User: What chemical problem does a minibinder face on this pentapeptide repeat-containing protein from an unclassified Mesorhizobium?

Target: MDFKIVQFGCIWVLFASALTDANAFDQSSVDLLTTKKTCQNCDLSGAMLADVYLPGAILTDANLKGAHLKGANLGFANFNGAELAGADLSGVVLTNANFSKADLSNANMSYASLHGADLTGAVLIGTNLRDAHLEYVKFKGADLNKTDLTGAMNLDAKQLAEAKLCDTTMPDGHKDNSGC

Starting binder: QEDRKRRKEKREKIWKAAREIAKELQKNGDDLDEEEIEKIRERIEEIREEAEDVKSPHLTELIDALEDYVEDLSQ

The two are predicted to dock like this:
Amino acid sequence: MDFKIVQFGCIWVLFASALTDANAFDQSSVDLLTTKKTCQNCDLSGAMLADVYLPGAILTDANLKGAHLKGANLGFANFNGAELAGADLSGVVLTNANFSKADLSNANMSYASLHGADLTGAVLIGTNLRDAHLEYVKFKGADLNKTDLTGAMNLDAKQLAEAKLCDTTMPDGHKDNSGC
Amino acid sequence: QEDRKRRKEKREKIWKAAREIAKELQKNGDDLDEEEIEKIRERIEEIREEAEDVKSPHLTELIDALEDYVEDLSQ
């Protein structure tokens, strides 16, 4: 059967079915995460995890590059050392999550709830934090090069005192180059 | 106003306590015995009771997440 025969919403369904085989190994890591709430050092790159409810999940050193986590609830999850470059974390609940030493380069964290999150030593180069909730976030040693904080809420200037700011867009929209 | 300052300080103290519980669970969650789990459950209940006065939705979210995690450990 030719995919051209299925022309409307069904076309995407058939492509999704074909793509399911291409993601079989990611599905086993996703299944482990969703049943055991732990997937340390595992490969979740590109995983489809939108809207999952996994508070406290242990994802240390996990590969989450390009993962789709939009709308998930990952409160106090442990992402220590995780690779999250290019991940979509928009609107995610990340209250008190541990991102220490994580790589969040070019991730989308717009509108994320990060109250109390630990970003100590995290790489946030090019990260989108527009309109994120940043009360009590720890940024000590974090690299905020080219990070976009436009509209970020409840960010106290003292939180950024020990972060690297270079070409960083601040909550009011101005650029900060103090750490270049 | 003094009442707003007092409420903010109380909220911050409750947040600090909740973060300490979260750190303990992140570090030791799989290794806790039943007695340790019950003590953590009691600490979470105390924080929830104190949090009723401060009306912080994000704090409530964290407390809910902590309770859910602890309930999963006791299965």

Model: The site is built from loops that mix aromatic rings with small polar groups and a few charges. A helical binder has to cover the rings without leaving buried polar groups unpaired. Here, helix 1 offers W15 to target T95, H115 and Y136, while helices 1 and 3 together surround target F76. All structures and binding outcomes discussed here come from prediction, not measurement. The starting binder is the first reference for comparison.

User: What does A22S do in helix 1?

Model: Predicted binding is much stronger, and this variant becomes the reference. Alanine rests against target F76; serine keeps that contact and also hydrogen-bonds to target N96. A small hydroxyl plausibly suits a tight spot beside an amide. The gain comes despite binder H58 losing its hydrogen bond to S113, L62 its contact with N96, and A65 its contact with F76.

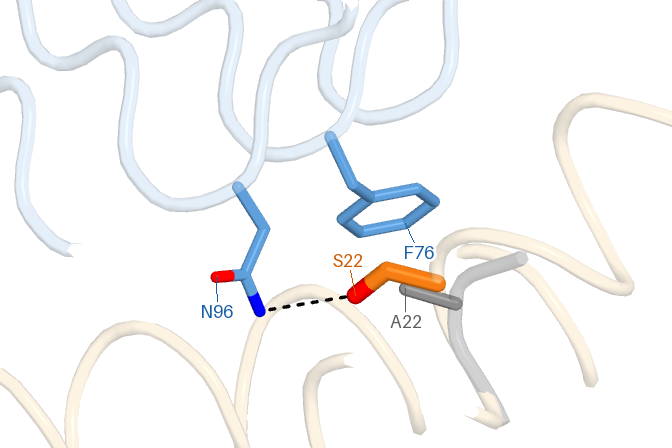
A22S beside target F76 and N96, with the old side chain gray, the new one orange and target residues blue. Throughout, dashed lines are the polar contacts of just the one model drawn; only those that persist from model to model count as bonds in the text.

User: And A18S, one helical turn earlier?

Model: It is predicted to stabilize the complex and is carried forward. Alanine only grazes target N96, whereas S18 hydrogen-bonds to it, with backbone as well as side-chain bonding. An amide can both donate and accept hydrogen bonds, which probably lets N96 accommodate both binder serines.

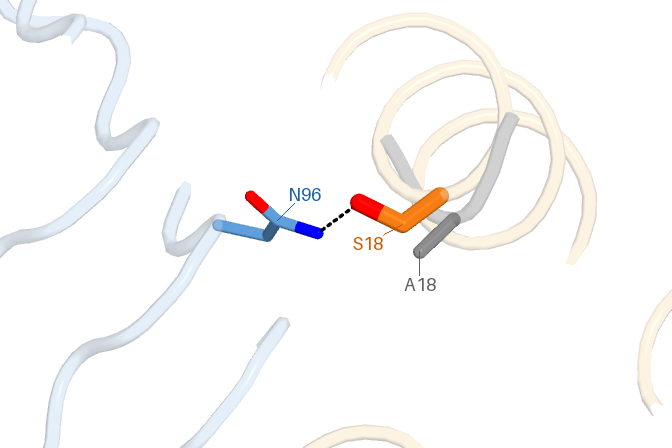
A18S with target N96.

User: What about E12K, W15G and Q26K together in helix 1?

Model: Predicted binding is much weaker, so the reference stays. Position 12 leaves target Y136, and glycine loses the tryptophan's contacts with T95, H115 and Y136. Q26 hydrogen-bonds to the backbone of target F76 and N96; K26 still touches both but bonds to the G116 backbone instead. The binder shifts, gaining some contacts but losing its R11 salt bridge to E135 and its S18 bonds. Removing the large ring is a plausible cause, though the replacements cannot be separated.

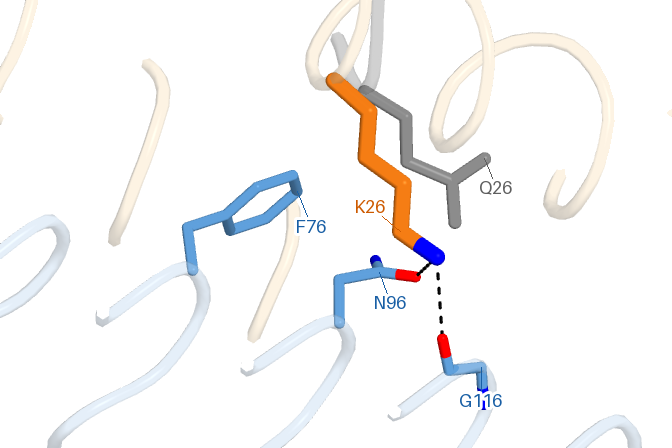
Q26K with target F76, N96 and G116, the old binder laid onto the new pose.

User: How does R19Q fare in the same helix?

Model: Predicted binding is essentially unchanged, and the replacement is not kept. Arginine lies against target N96 and G116, while glutamine hydrogen-bonds to the G116 backbone. Binder D68 also gains contact with target Y53. The new bond may simply offset the lost packing.

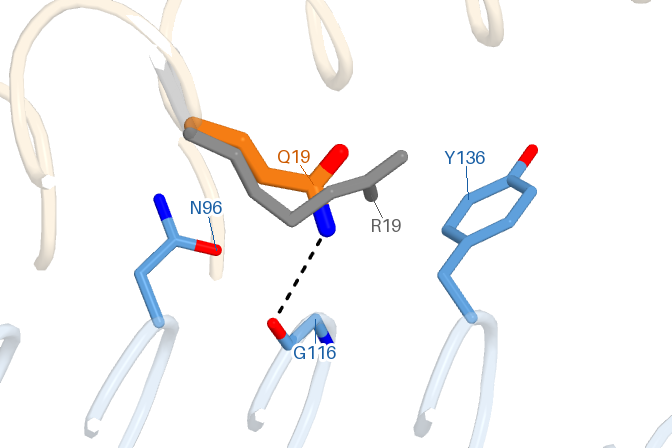
R19Q with target N96, G116 and Y136.

User: What does E71D do in helix 3?

Model: The complex is predicted to be about as stable as before, so E71 stays. Neither acid makes lasting contact with the target, and shortening the side chain preserves its charge.

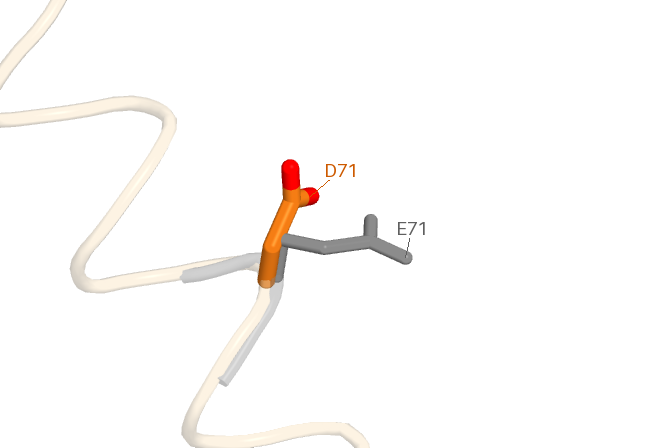
E71D, with no target residue close enough to be drawn.

User: How about S22K in helix 1 with H58D and A65S in helix 3?

Model: The combination is predicted to destabilize the complex greatly and is dropped. No reliable bound arrangement emerges, so the new contacts are unknown. In the reference, S22 sits against target F76 and N96, H58 against H115, and A65 against P55. A long, charged lysine may not fit the serine's space, but the other replacements also change the polarity of contact positions.

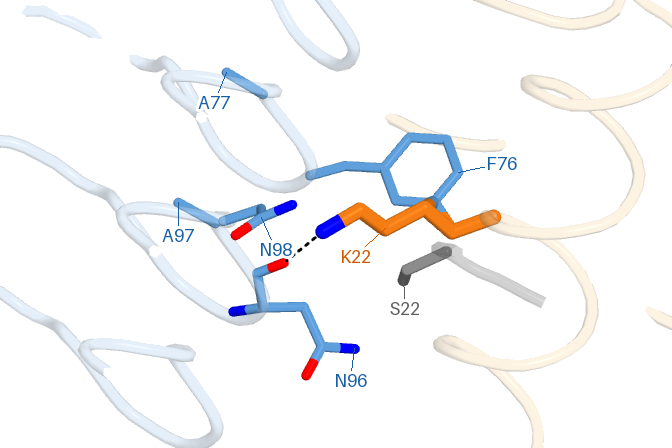
S22K with target F76, A77, N96, A97 and N98.

User: What happens with L62A in helix 3?

Model: Predicted binding is weaker, and leucine is retained. It reaches target F76 and T95, whereas alanine just brushes T95. The backbone hydrogen bond between binder S18 and target N96 also disappears. Leucine's nonpolar bulk seems to fill space between the ring and the threonine, perhaps steadying the nearby polar contacts too.

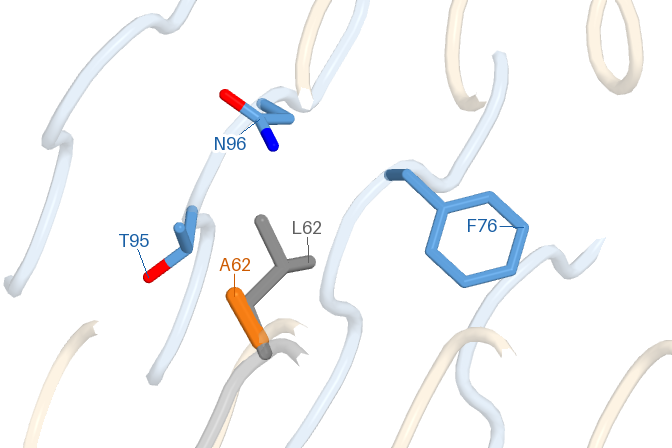
L62A with target F76, T95 and N96.

User: And D3S in helix 1, D33S in a loop and H58Y in helix 3?

Model: Together they leave predicted binding about the same and are not adopted. Positions 3 and 33 have no stable target contact before or after. Tyrosine keeps the histidine's contact with target H115 and adds S113, suggesting room for a larger ring without a clear benefit.

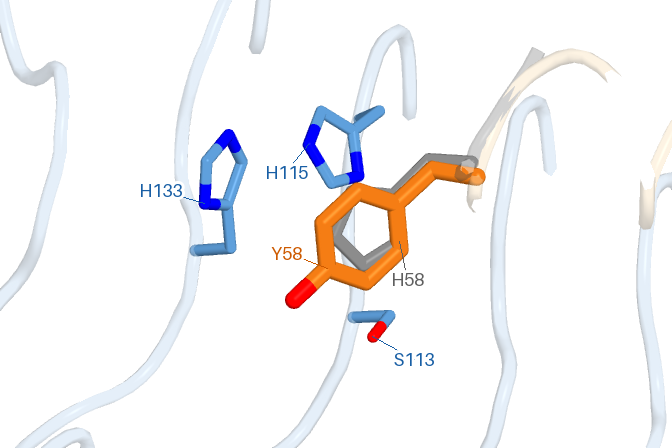
H58Y with target S113, H115 and H133.

User: What does Y69W do in helix 3?

Model: It is predicted to destabilize the complex severely, so tyrosine stays. Y69 lies against target G56 and F76, but with tryptophan the binder has no dependable placement. Glycine lets a ring come close to the target backbone, and the wider indole may not fit that snug space. Aromatic character alone appears insufficient.

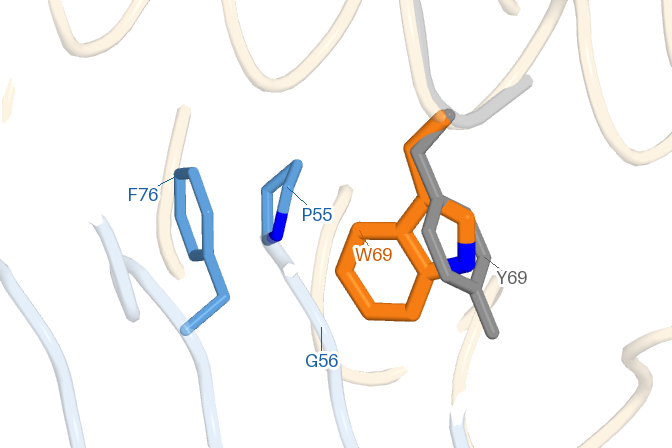
Y69W with target P55, G56 and F76.

User: What about K8L, W15L and Q26I, all in helix 1?

Model: Predicted binding is far weaker, and the reference stands. The bound geometry is too uncertain to read. K8 has no steady contact to lose, but leucine offers less surface than W15 to target T95, H115 and Y136. Isoleucine's side chain cannot make Q26's hydrogen bonds to the target backbone. Either loss could matter.

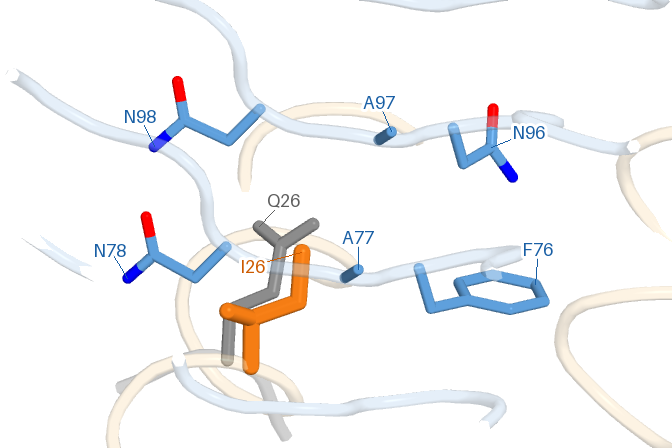
Q26I with target F76, A77, N78, N96, A97 and N98.

User: How do E12A, R19H and Q26Y fare along that helix?

Model: They are predicted to destabilize the complex substantially and are discarded. A12 still touches target Y136, and H19 keeps N96 but loses G116. Y26 lies against N78 and N98, giving up glutamine's bonds to the F76 and N96 backbone. Binder S18 loses its backbone bond too. Binder K23 no longer sits near the like-charged target K138, but any relief is apparently outweighed. The lost hydrogen bonds offer a likely explanation, without isolating one replacement.

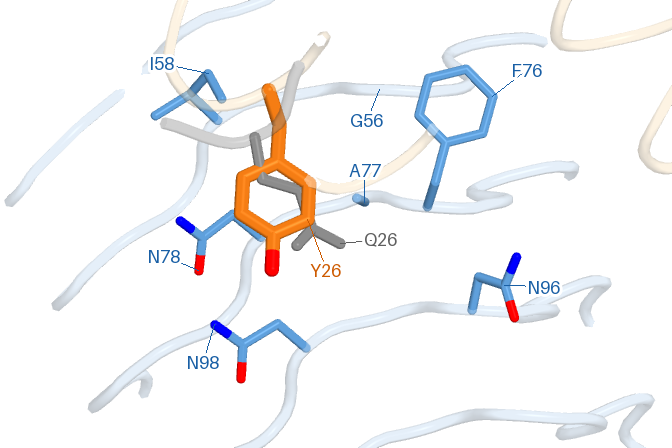
Q26Y with target G56, I58, F76, A77, N78, N96 and N98.

User: What does S22L do by itself?

Model: Predicted binding is much weaker, so S22 remains. No trustworthy arrangement of the complex is found. Leucine might seem a natural partner for target F76, but it adds bulk and removes the hydroxyl that bonds to N96. Since alanine also lacks that hydroxyl yet allows a defined interface, crowding is a likely cause. That would fit the lysine variant too.

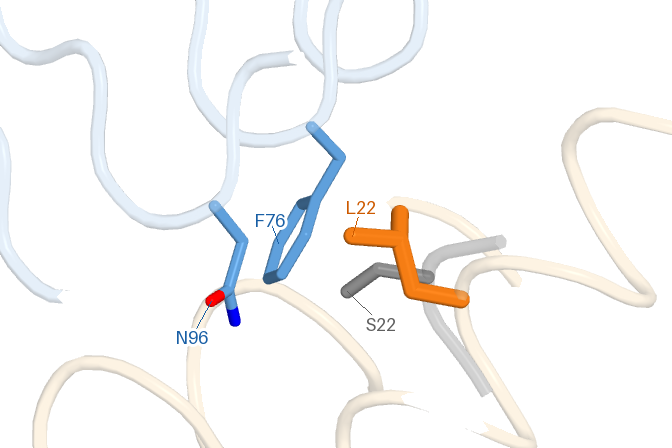
S22L with target F76 and N96.

User: And H58Y alone?

Model: There is no appreciable change in predicted binding, and histidine stays. Both rings rest against target H115, this time without an added S113 contact. The position seems to accept either ring.

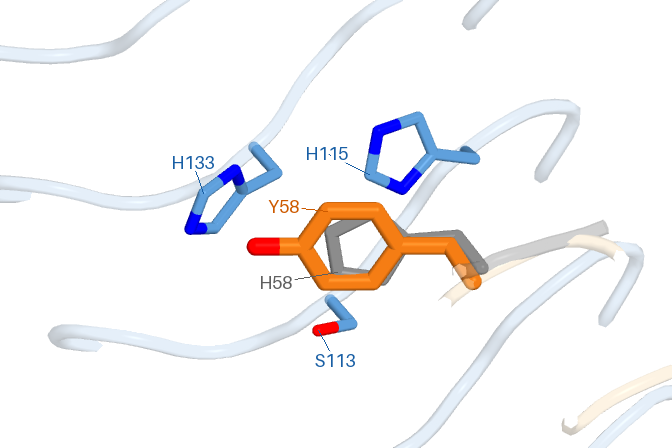
H58Y on its own, with target S113, H115 and H133.

User: What about R19Q with E34K in helix 2 and I63L in helix 3?

Model: This variant is predicted to stabilize the complex and becomes the reference, with all its replacements. Q19 again trades packing against target N96 and G116 for a hydrogen bond to the G116 backbone. Positions 34 and 63 make no lasting target contact in either form. As R19Q alone makes little difference, the contacts do not explain the gain; an effect on the binder's own fold or charge is possible.

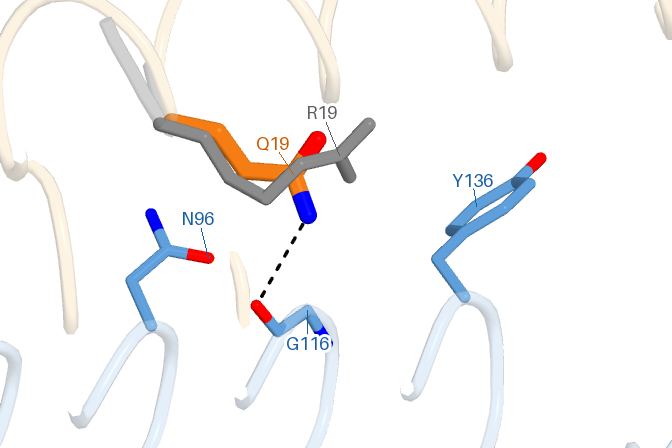
R19Q in the combined variant, with target N96, G116 and Y136.

User: How do R11N, Q26N and L62N fare?

Model: Predicted binding is far weaker, so none is kept. Binder N11 only skims target E135 and Y136, losing the salt bridge. The shorter amide at 26 bonds to the F76 backbone but no longer to that of N96. N62 keeps T95 and gains a hydrogen bond to N96, yet leaves the F76 ring. Binder Q19 gains contact with N96, while S18 loses its backbone bond. The new polar contact apparently cannot repay the combined loss of reach, charge and nonpolar surface.

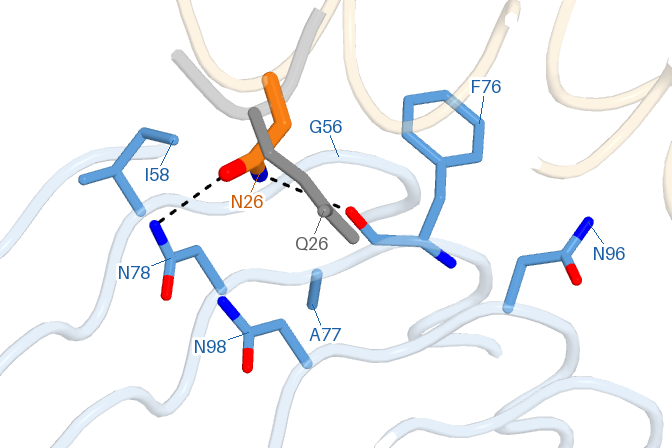
Q26N with target G56, I58, F76, A77, N78, N96 and N98.

User: What happens with W15T in helix 1 plus E61I and L66E in helix 3?

Model: A large destabilization of the complex is predicted, and the reference is unchanged. The binder cannot be placed with confidence. In the reference, E61 touches target V93 and L66 touches F76. Glutamate at 66 would bring charge against a nonpolar ring, while threonine at 15 would cover much less than tryptophan. Both are plausible costs, and the share of E61I is unknown.

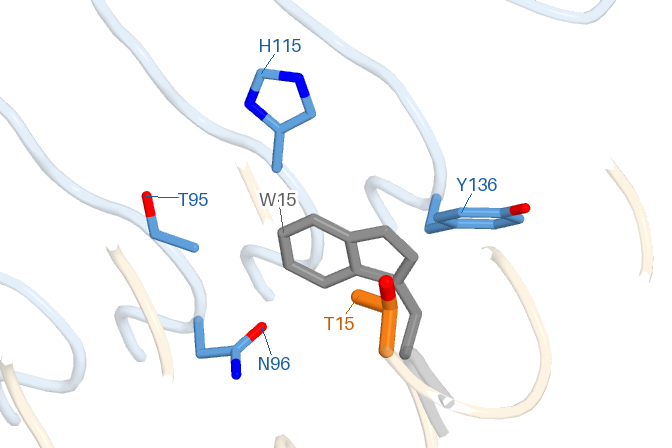
W15T with target T95, N96, H115 and Y136, the variant laid onto the earlier design's pose.

User: And W15G, Q19R and H58I?

Model: Predicted binding is much weaker, and the variant is set aside. No credible bound structure emerges. Q19R restores an arginine tolerated earlier, while H58I removes a ring that touches target H115 and H133 in the reference. Glycine removes the W15 side chain and tends to weaken helices. Every variant lacking W15 fares badly, which suggests it matters, although it is never replaced alone.

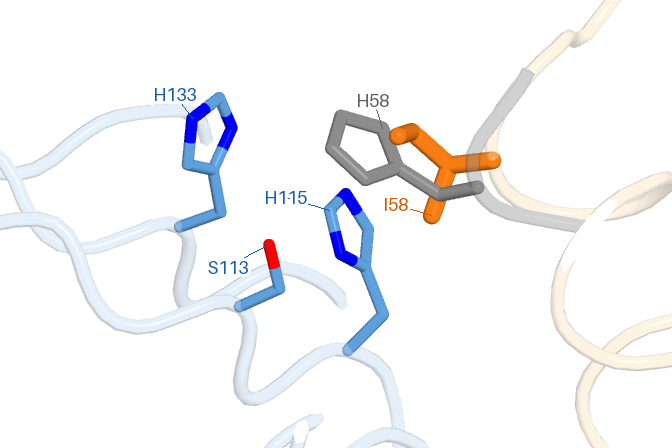
H58I with target S113, H115 and H133, the variant laid onto the earlier design's pose.

User: Which design comes out best overall?

Model: The one carrying A22S, A18S, R19Q, E34K and I63L. Its predicted binding is much stronger than that of the starting binder, and its interface is modelled with confidence.

Final binder: QEDRKRRKEKREKIWKASQEISKELQKNGDDLDKEEIEKIRERIEEIREEAEDVKSPHLTELLDALEDYVEDLSQ

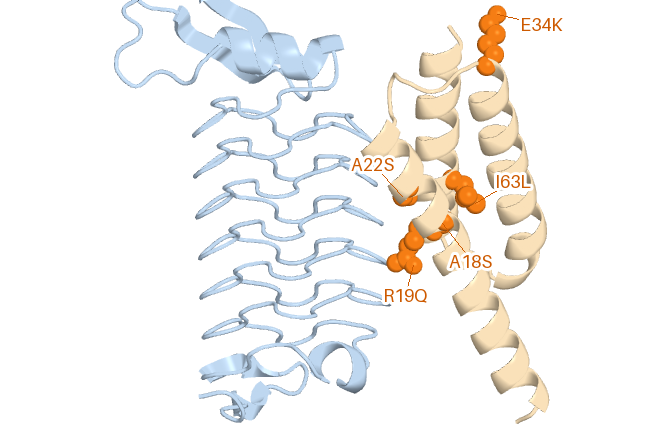
The whole final complex, with the target pale blue, the binder pale orange and side chains that differ from the start as orange spheres.

User: What does this target want from a binder?

Model: The predictions favor small hydroxyl side chains at binder positions 18 and 22, both hydrogen-bonding to target N96. Around target F76, they favor well-fitted packing from L62 and Y69, alongside L25 and L66. These serines, L62 and Y69 have the clearest support, since each is tested singly.

Combined replacements also argue for a broad ring at 15, covering target T95, H115 and Y136, and for glutamine at 26, long enough to bond to the backbone of both F76 and N96. Salt bridges from binder R11 to target E135 and from D72 to K37 flank the interface, though neither is tested alone. Position 19 accepts arginine or glutamine, and 58 accepts histidine or tyrosine.

The predictions disfavor bulk at 22, tryptophan at 69 and trimming 62 to alanine. Less certainly, they warn against shrinking 15, replacing the glutamine at 26, and putting polar or charged side chains in place of the leucines that meet target F76.